Student: The target is an HI0074 family nucleotidyltransferase substrate binding protein from Treponema: MDNTQNIRWKQRFQNFEKAFLLLKEIVESKDDLSEYEAIVQEGIVQRFEYTFELAWKTLKDKMEFDGISFERISPKYVFKDAYKSKYIDDIDVWIEMTNSRNLMSHTYDSLKLPEILKNIKEEFYPEMLKIYNYFESEI

The starting binder is a nanobody, numbered sequentially rather than by an antibody scheme: EVQLVESGGGLVQPGRSLTLSCAASGFDLNSYRSGWYRQAPGKQRELVAAIYATVTTYADSVKGRFTISRDNAKNSIYLQMNSLRPEDTALYYCAAIRRSMGLSYWGQGTQVTVSS

Structure prediction before any mutation:
Amino acid sequence: MDNTQNIRWKQRFQNFEKAFLLLKEIVESKDDLSEYEAIVQEGIVQRFEYTFELAWKTLKDKMEFDGISFERISPKYVFKDAYKSKYIDDIDVWIEMTNSRNLMSHTYDSLKLPEILKNIKEEFYPEMLKIYNYFESEI
Amino acid sequence: EVQLVESGGGLVQPGRSLTLSCAASGFDLNSYRSGWYRQAPGKQRELVAAIYATVTTYADSVKGRFTISRDNAKNSIYLQMNSLRPEDTALYYCAAIRRSMGLSYWGQGTQVTVSS
Repeated sequence: MDNTQNIRWKQRFQNFEKAFLLLKEIVESKDDLSEYEAIVQEGIVQRFEYTFELAWKTLKDKMEFDGISFERISPKYVFKDAYKSKYIDDIDVWIEMTNSRNLMSHTYDSLKLPEILKNIKEEFYPEMLKIYNYFESEI
Repeated sequence: EVQLVESGGGLVQPGRSLTLSCAASGFDLNSYRSGWYRQAPGKQRELVAAIYATVTTYADSVKGRFTISRDNAKNSIYLQMNSLRPEDTALYYCAAIRRSMGLSYWGQGTQVTVSS
């Protein structure tokens, strides 16, 4: 039962917004994230992973609020339906975020970290800003 | 067929303006990080400006003078270049890049020459 005072996607959005705005501050402060010290670079990756988790779950909750039912709940299935229903414009970037999240659990791999940071700056963060603006417009 | 076609280059005096245009065909430019790179003789190619989703990036040397924009209906990007300097002289390339998928498309380039 939907409670208008306790709308689930809006409650999750509050947590997503908090995490996203902290990520936004760090990512937007430098054109090249490799210029941060190593501990900050690792922190960016961890914060991105946390923020991404909240983003796709908020998206799922919003879609359920709008009447979409999911047979299976996973990022891939959520993004397929979100693309089909025009919640997102580019499913490939969201799939790559999912793949990169799995790699992020092994961030000690120094050969992968520069690539992950550049993808966050150039592709993942912009898509997350776009979905953030969408959620904000729906509040 | 995938294609990026630049136009708008030319010879201009210092302090003047030019607008570069780049039209994409065969793919949706909105799905790529799109932008302008330039290469002066004997120098490495450098990013000038890029746009993806709602986020723009500019090289420090052009901030405040150049503006990138995108027109999704025309599948095109533009570079408004104001207050041109001799140091802006270069071959300007349009590019569309999907780094996470290892994809990039490049135009043939348009020459911009800033000289008295």

Where do they meet?

Tutor: On a mostly helical, acidic surface. The binder's Arg33 pairs with target Glu122, its CDR2 covers target Pro126 and Glu127, and its CDR3 reaches target Asp90, Asp92 and Glu123. Every structure and outcome here is computed, with nothing measured in a lab.

Student: The first candidate is Ala53Val + Ser100Val. Binder Ala53 rests on target Pro126, while Ser100 touches target Glu96 and hydrogen-bonds to Glu123. True or false: it is predicted to outperform the start.

Tutor: True, and it becomes the incumbent, our best design so far. Val53 adds target Lys130. Val100 gives up a side-chain hydrogen bond, keeps the backbone one, and adds target Asn119 and Phe124. Fuller packing probably helps, though neither valine can be credited alone.

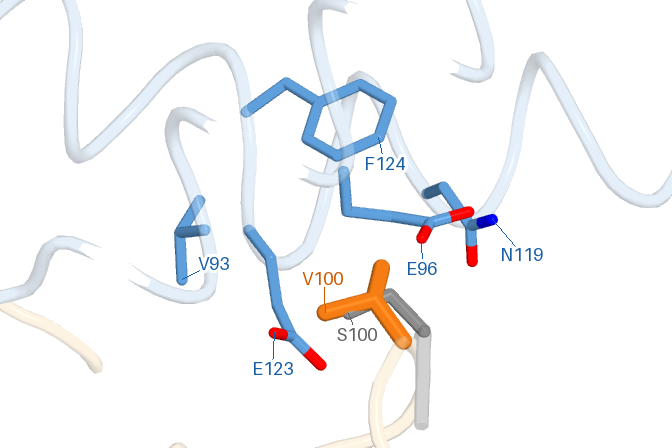
Ser100Val near target Glu96, Asn119, Glu123 and Phe124, with the old side chain gray, the new one orange and target residues blue. Each close-up shows one of several predicted models, with close polar atoms joined by dashes; a bond that most other predictions lack is treated as absent in the text.

Student: Binder Arg99 lies against target Lys118 despite their like charges, hydrogen-bonds to Asn119 and makes a backbone bond to Glu123. Does Arg99Thr compromise binding?

Tutor: Yes, predicted binding suffers badly, and no reliable pose emerges. Arginine's reach seems to matter more than any repulsion from the lysine.

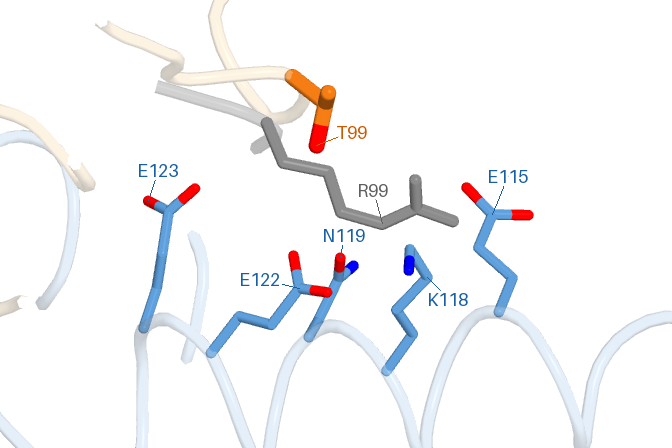
Arg99Thr laid onto the incumbent's pose, near target Lys118, Asn119 and Glu123.

Student: Binder Thr56 only grazes target Asp31. My claim is that Thr56Asn and the incumbent should bind about equally. True or false?

Tutor: False; it is predicted to bind far worse and cannot be placed with confidence. So faint a contact doesn't explain that.

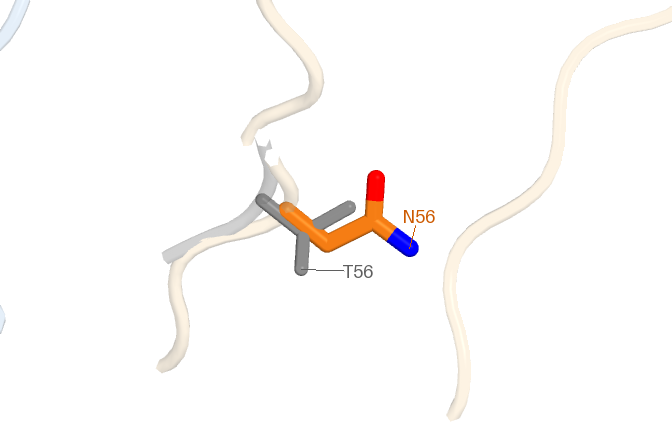
Thr56Asn laid onto the incumbent's pose, with no target residue close enough to draw.

Student: Binder Thr57 sits against target Asp31, and Arg99 touches target Lys118, Asn119 and Glu123. Does Thr57Lys + Arg99Gln lose or gain affinity?

Tutor: It loses much of its predicted affinity, and its pose is uncertain. Removing the arginine is a plausible cause, but Lys57 may contribute.

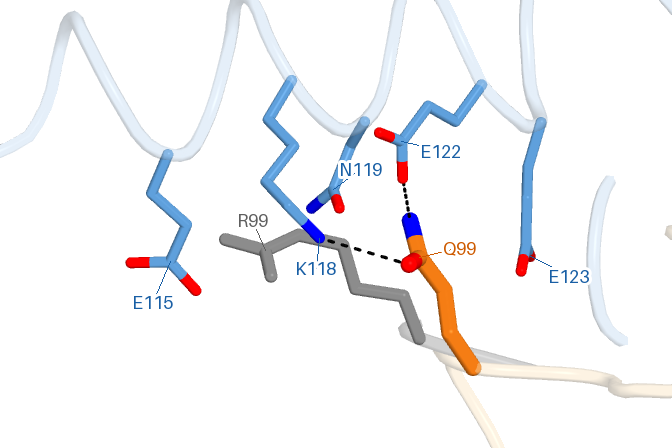
Arg99Gln beside target Lys118, Asn119 and Glu123.

Student: Binder Ser31 brushes target Asp90, Tyr58 makes a backbone bond to target Asp31, and Ser104 has no steady partner. Would Ser31Asn + Tyr58Phe + Ser104Glu tighten or loosen the grip?

Tutor: It greatly tightens the modelled grip, so all three edits carry forward. Asn31 hydrogen-bonds to the backbone of target Asp89 and settles against Asp90, while binder Asn30 also bonds to Asp89. Phe58 keeps the backbone bond, and Glu104 still lacks a partner. The new CDR1 bonds are the likeliest reason, though no edit is isolated.

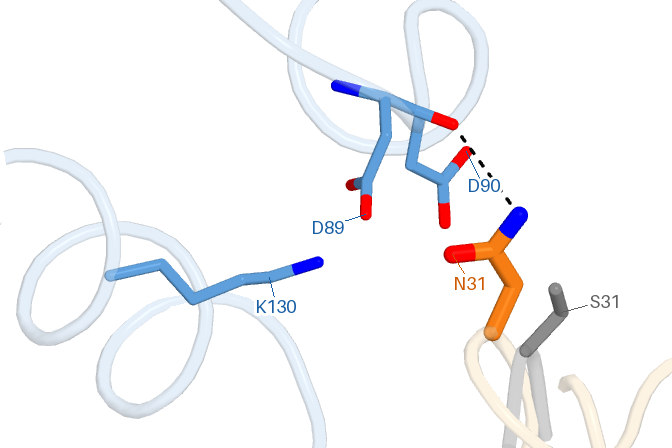
Ser31Asn beside target Asp89, Asp90 and Lys130.

Student: In this new incumbent, Arg99 still touches target Lys118, Asn119 and Glu123. Classify Arg99Thr here as affinity-enhancing, affinity-reducing or neutral.

Tutor: Affinity-reducing in the prediction, though less severely than before. Thr99 keeps only the backbone bond to target Glu123, presumably being too short for the rest. The improved interface elsewhere may cushion the loss.

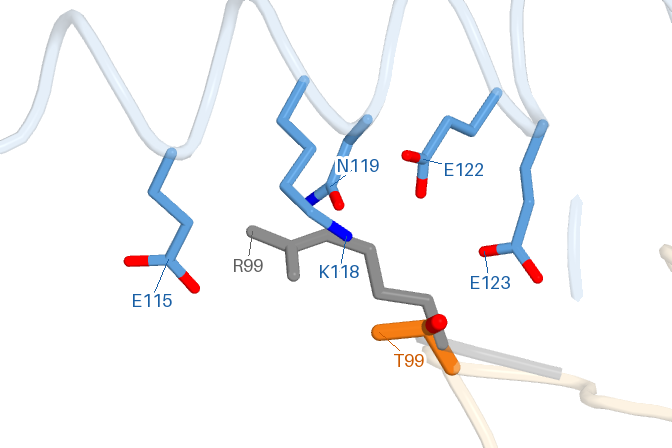
Arg99Thr beside target Lys118, Asn119 and Glu123.

Student: Binder Arg33 forms a salt bridge with target Glu122, and Ile97 skims target Glu123. True or false: Arg33Ser + Ile97Leu would outperform the incumbent.

Tutor: False, it is expected to fall far short, with no dependable pose. Losing the bridge may be why, since serine is short and uncharged, but the two edits are confounded.

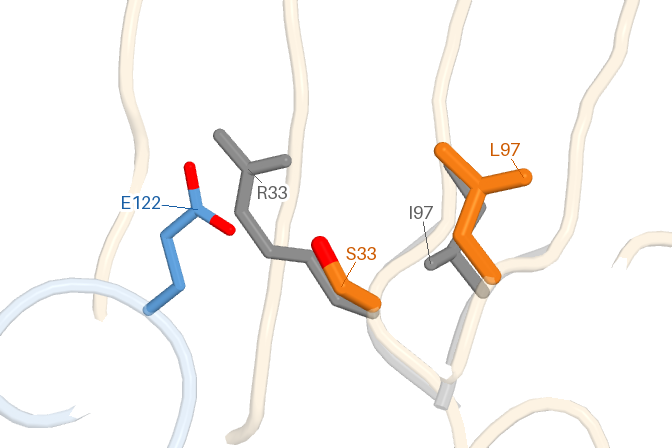
Arg33Ser + Ile97Leu laid onto the incumbent's pose, near target Glu122.

Student: Binder Asn31 holds target Asp89 and Asp90, Val53 meets target Pro126 and Lys130, and Val100 nestles among target Glu96, Asn119, Glu123 and Phe124. Tell me if Asn31Lys + Val53Ala + Val100Ser compromises binding.

Tutor: Yes, computed binding drops sharply. Lys31 keeps only target Asp90, and Ala53 only Pro126. Ser100 regains its hydrogen bond to target Glu123 but leaves Asn119. Binder Asn30, Phe58 and Arg99 each lose a hydrogen bond too, so the damage is probably shared.

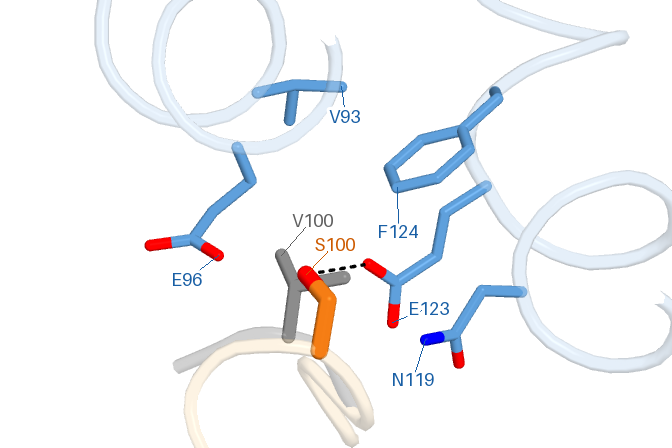
Val100Ser among target Glu96, Asn119, Glu123 and Phe124.

Student: Binder Tyr52 lies on target Glu123 and Pro126 and hydrogen-bonds to Glu127. Is it true that Tyr52Phe should bind about as well as the incumbent?

Tutor: No, it is predicted to bind worse. Phe52 retains only target Pro126. Elsewhere, CDR1 loses contacts with target Asp89 and Asp90, and the CDR3 salt bridges rearrange. Only a hydroxyl is removed, so its bond to Glu127 likely helps seat the binder.

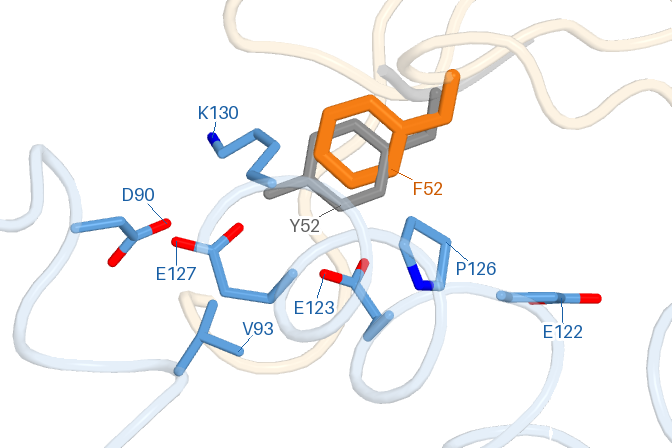
Tyr52Phe beside target Glu123, Pro126 and Glu127.

Student: Arg33Tyr + Ile97Met replaces the residues that bridge to target Glu122 and graze Glu123. Is affinity lost or gained?

Tutor: A large loss is predicted, and the binder has no trustworthy placement. Tyrosine offers bulk without positive charge, which again suggests the bridge matters, though Met97 could share the blame.

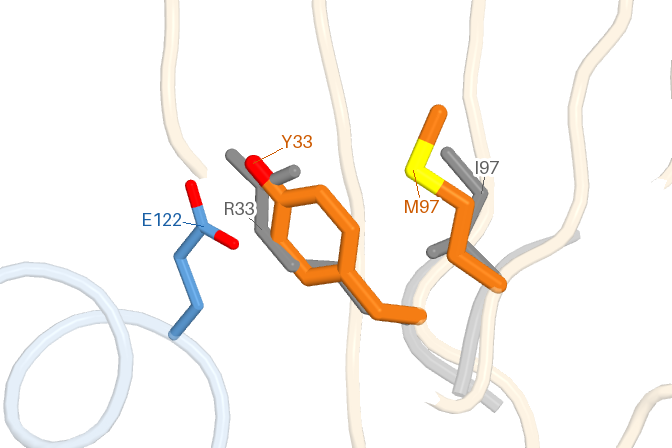
Arg33Tyr + Ile97Met near target Glu122.

Student: Binder Arg98 forms salt bridges with target Asp90 and Asp92. Would Arg98Lys tighten or loosen the grip?

Tutor: Tighten it, by prediction, making this the incumbent. Lys98 keeps both bridges. Binder Asn31 now bonds to target Lys130, Val53 reaches target Leu129, and Arg99 bridges to target Glu122. Lysine's smaller charged tip may let the surrounding loops settle closer.

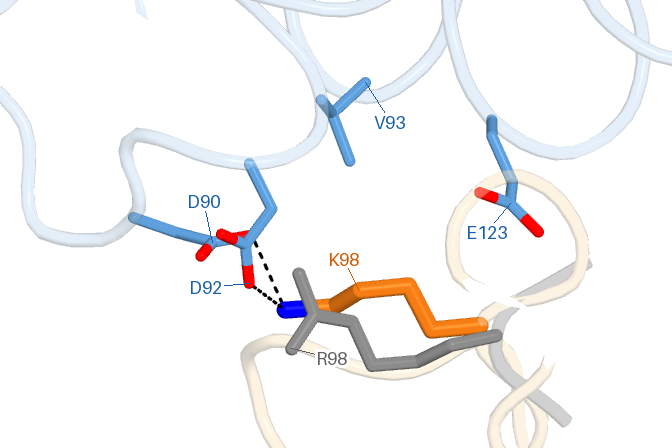
Arg98Lys beside target Asp90 and Asp92.

Student: Binder Tyr52 covers target Glu123, Pro126 and Glu127, Phe58 has its backbone bond to target Asp31, and Ile97 grazes Glu123. True or false: Tyr52Asp + Phe58Tyr + Ile97Met would beat the incumbent.

Tutor: False, its modelled binding is far weaker and its pose unresolved. Asp52 would put a negative charge among target glutamates, a likely cause, although the other edits may contribute.

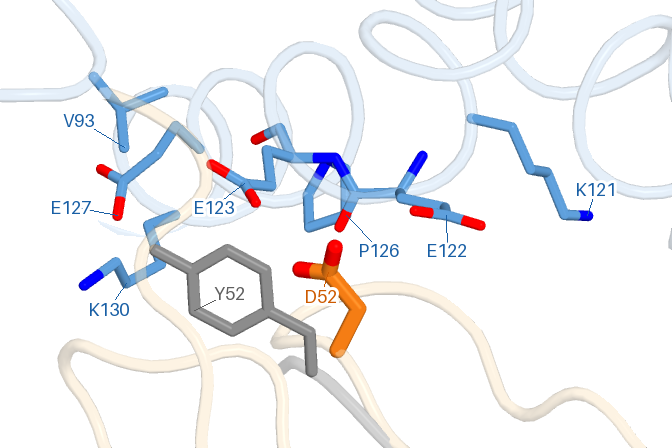
Tyr52Asp laid onto the incumbent's pose, near target Glu123, Pro126 and Glu127.

Student: Does Tyr52Arg, replacing that same ring and its hydrogen bond to target Glu127, compromise binding?

Tutor: Yes, severely, in the prediction. Arg52 bridges to target Asp90 and Glu127 and still touches Glu123 and Pro126, while binder Asn30 loses target Asp89. Those contacts hardly explain so large a drop. Taken with Tyr52Phe, it suggests this spot needs ring and hydroxyl together, and complementary charge is no substitute.

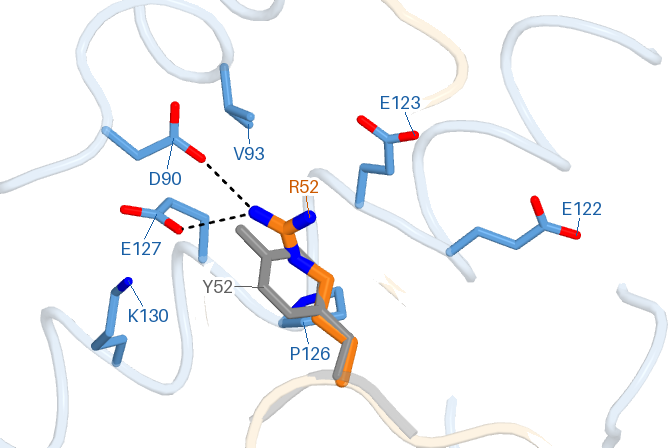
Tyr52Arg beside target Asp90, Glu123, Pro126 and Glu127.

Student: Binder Asn31 touches target Asp90 and Lys130, Lys98 bridges target Asp90 and Asp92, and Val100 sits among target Glu96, Asn119, Glu123 and Phe124. Claim: Asn31Leu + Lys98Arg + Val100Ser ties with the incumbent.

Tutor: False; predicted binding is much worse. Leu31 merely brushes the target, Arg98 bridges only to target Asp90, and Ser100 loses target Asn119 and Phe124 while adding a bond to Glu123. Weaker polar contacts and thinner packing probably add up.

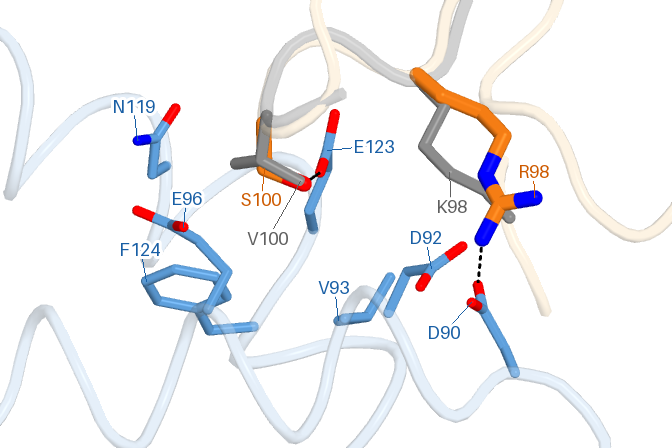
Val100Ser + Lys98Arg near target Asp90, Asp92, Glu96 and Glu123.

Student: Binder Arg99 now engages target Lys118, Asn119, Glu122 and Glu123. Does Arg99Lys lose or gain affinity?

Tutor: It loses predicted affinity. Lys99 keeps the hydrogen bonds and salt bridge but no longer lies against target Lys118. Binder Tyr52 and Val100 also lose some packing. Arginine's shape seems to count here as well as its charge.

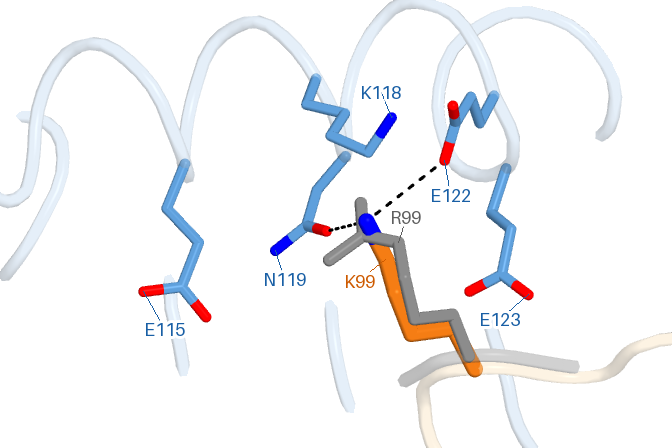
Arg99Lys beside target Lys118, Asn119, Glu122 and Glu123.

Student: Binder Arg33 both leans on target Glu122 and pairs with its charge. Would Arg33His tighten or loosen the grip?

Tutor: It loosens the computed grip greatly. His33 still touches Glu122, but the salt bridge is gone. Histidine is shorter and mostly neutral, so this lone edit is good evidence that the bridge matters.

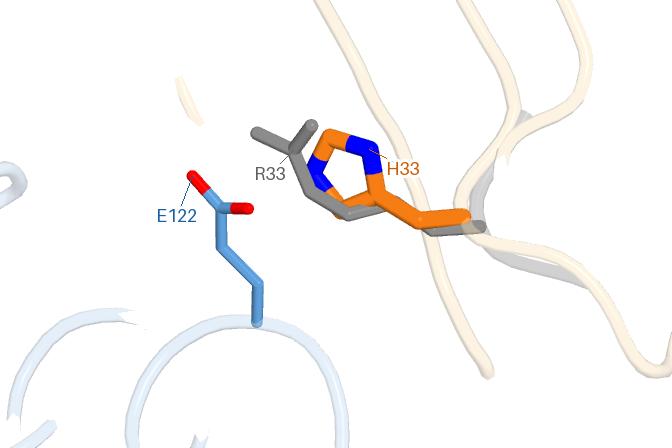
Arg33His beside target Glu122.

Student: How would you classify Arg33Leu + Phe58Leu, at the positions bridging to target Glu122 and backbone-bonded to target Asp31?

Tutor: Strongly affinity-reducing, as modelled, with no credible pose. Leu33 cannot form the bridge, which may be reason enough. The effect of Leu58 is unknown.

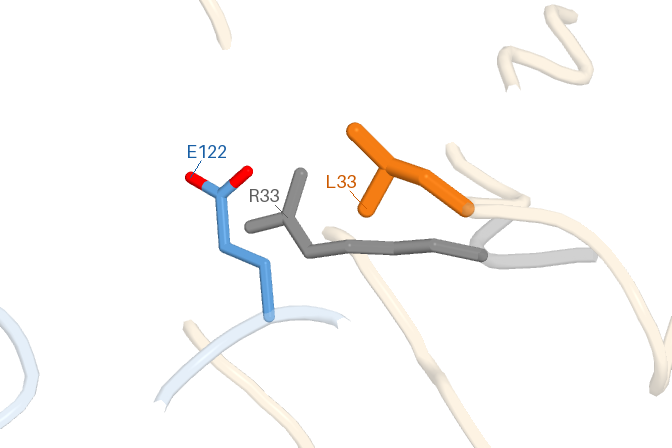
Arg33Leu laid onto the incumbent's pose, near target Glu122.

Student: Binder Arg33 pairs with target Glu122, Val100 fits between target Glu96 and Phe124, and Met101 rests on target Asp92. Is Arg33Lys + Val100Tyr + Met101Tyr enhancing, reducing or neutral?

Tutor: It greatly reduces expected affinity, and the pose is unreliable. Two tyrosines may crowd the CDR3 interface, or lysine may fall short of Glu122. This candidate cannot separate those explanations.

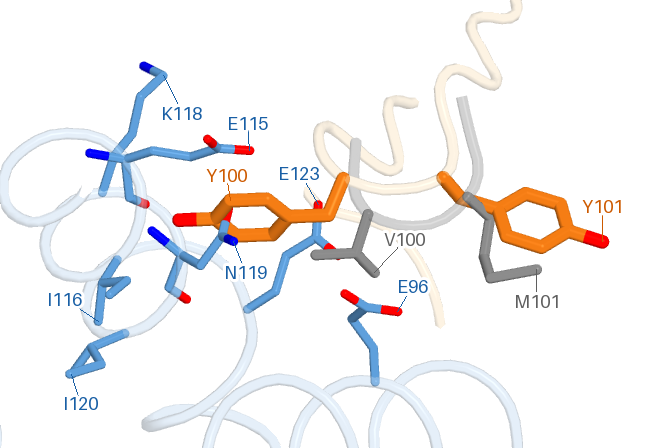
Val100Tyr + Met101Tyr near target Glu96, Asn119 and Glu123.

Student: Which design is best overall?

Tutor: The one carrying Ser31Asn + Ala53Val + Tyr58Phe + Arg98Lys + Ser100Val + Ser104Glu, predicted to bind far better than the start: EVQLVESGGGLVQPGRSLTLSCAASGFDLNNYRSGWYRQAPGKQRELVAAIYVTVTTFADSVKGRFTISRDNAKNSIYLQMNSLRPEDTALYYCAAIKRVMGLEYWGQGTQVTVSS

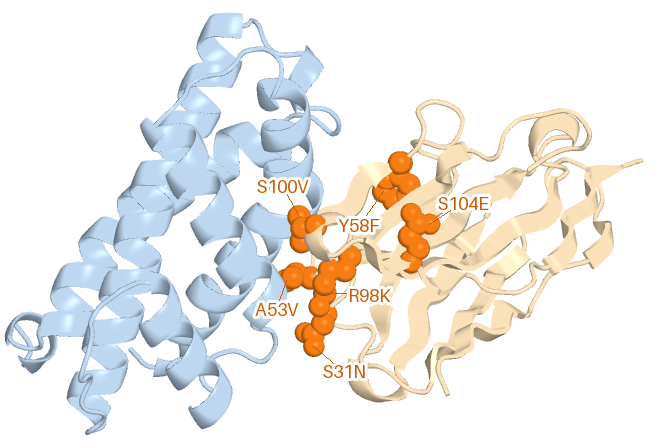
The final complex, with the target pale blue, the binder pale orange and side chains that differ from the start as orange spheres.

Student: So what does this target want from a binder?

Tutor: The predictions favor particular positive side chains in particular places: Arg33 against target Glu122, Lys98 between target Asp90 and Asp92, and Arg99 along target Lys118, Asn119 and Glu122. They also favor Tyr52, with its ring on target Pro126 and its hydroxyl at Glu127.

Less certainly, because they arrive in combination, they favor Asn31 for hydrogen bonding and compact valines at binder positions 53 and 100 for packing. Phe58 and Glu104 have no demonstrated benefit of their own.

They disfavor removing the charge at binder position 33, shortening 99, replacing Tyr52 and, for unclear reasons, asparagine at 56. Even on this acidic surface, an extra salt bridge need not help, and the choice between arginine and lysine depends on the position.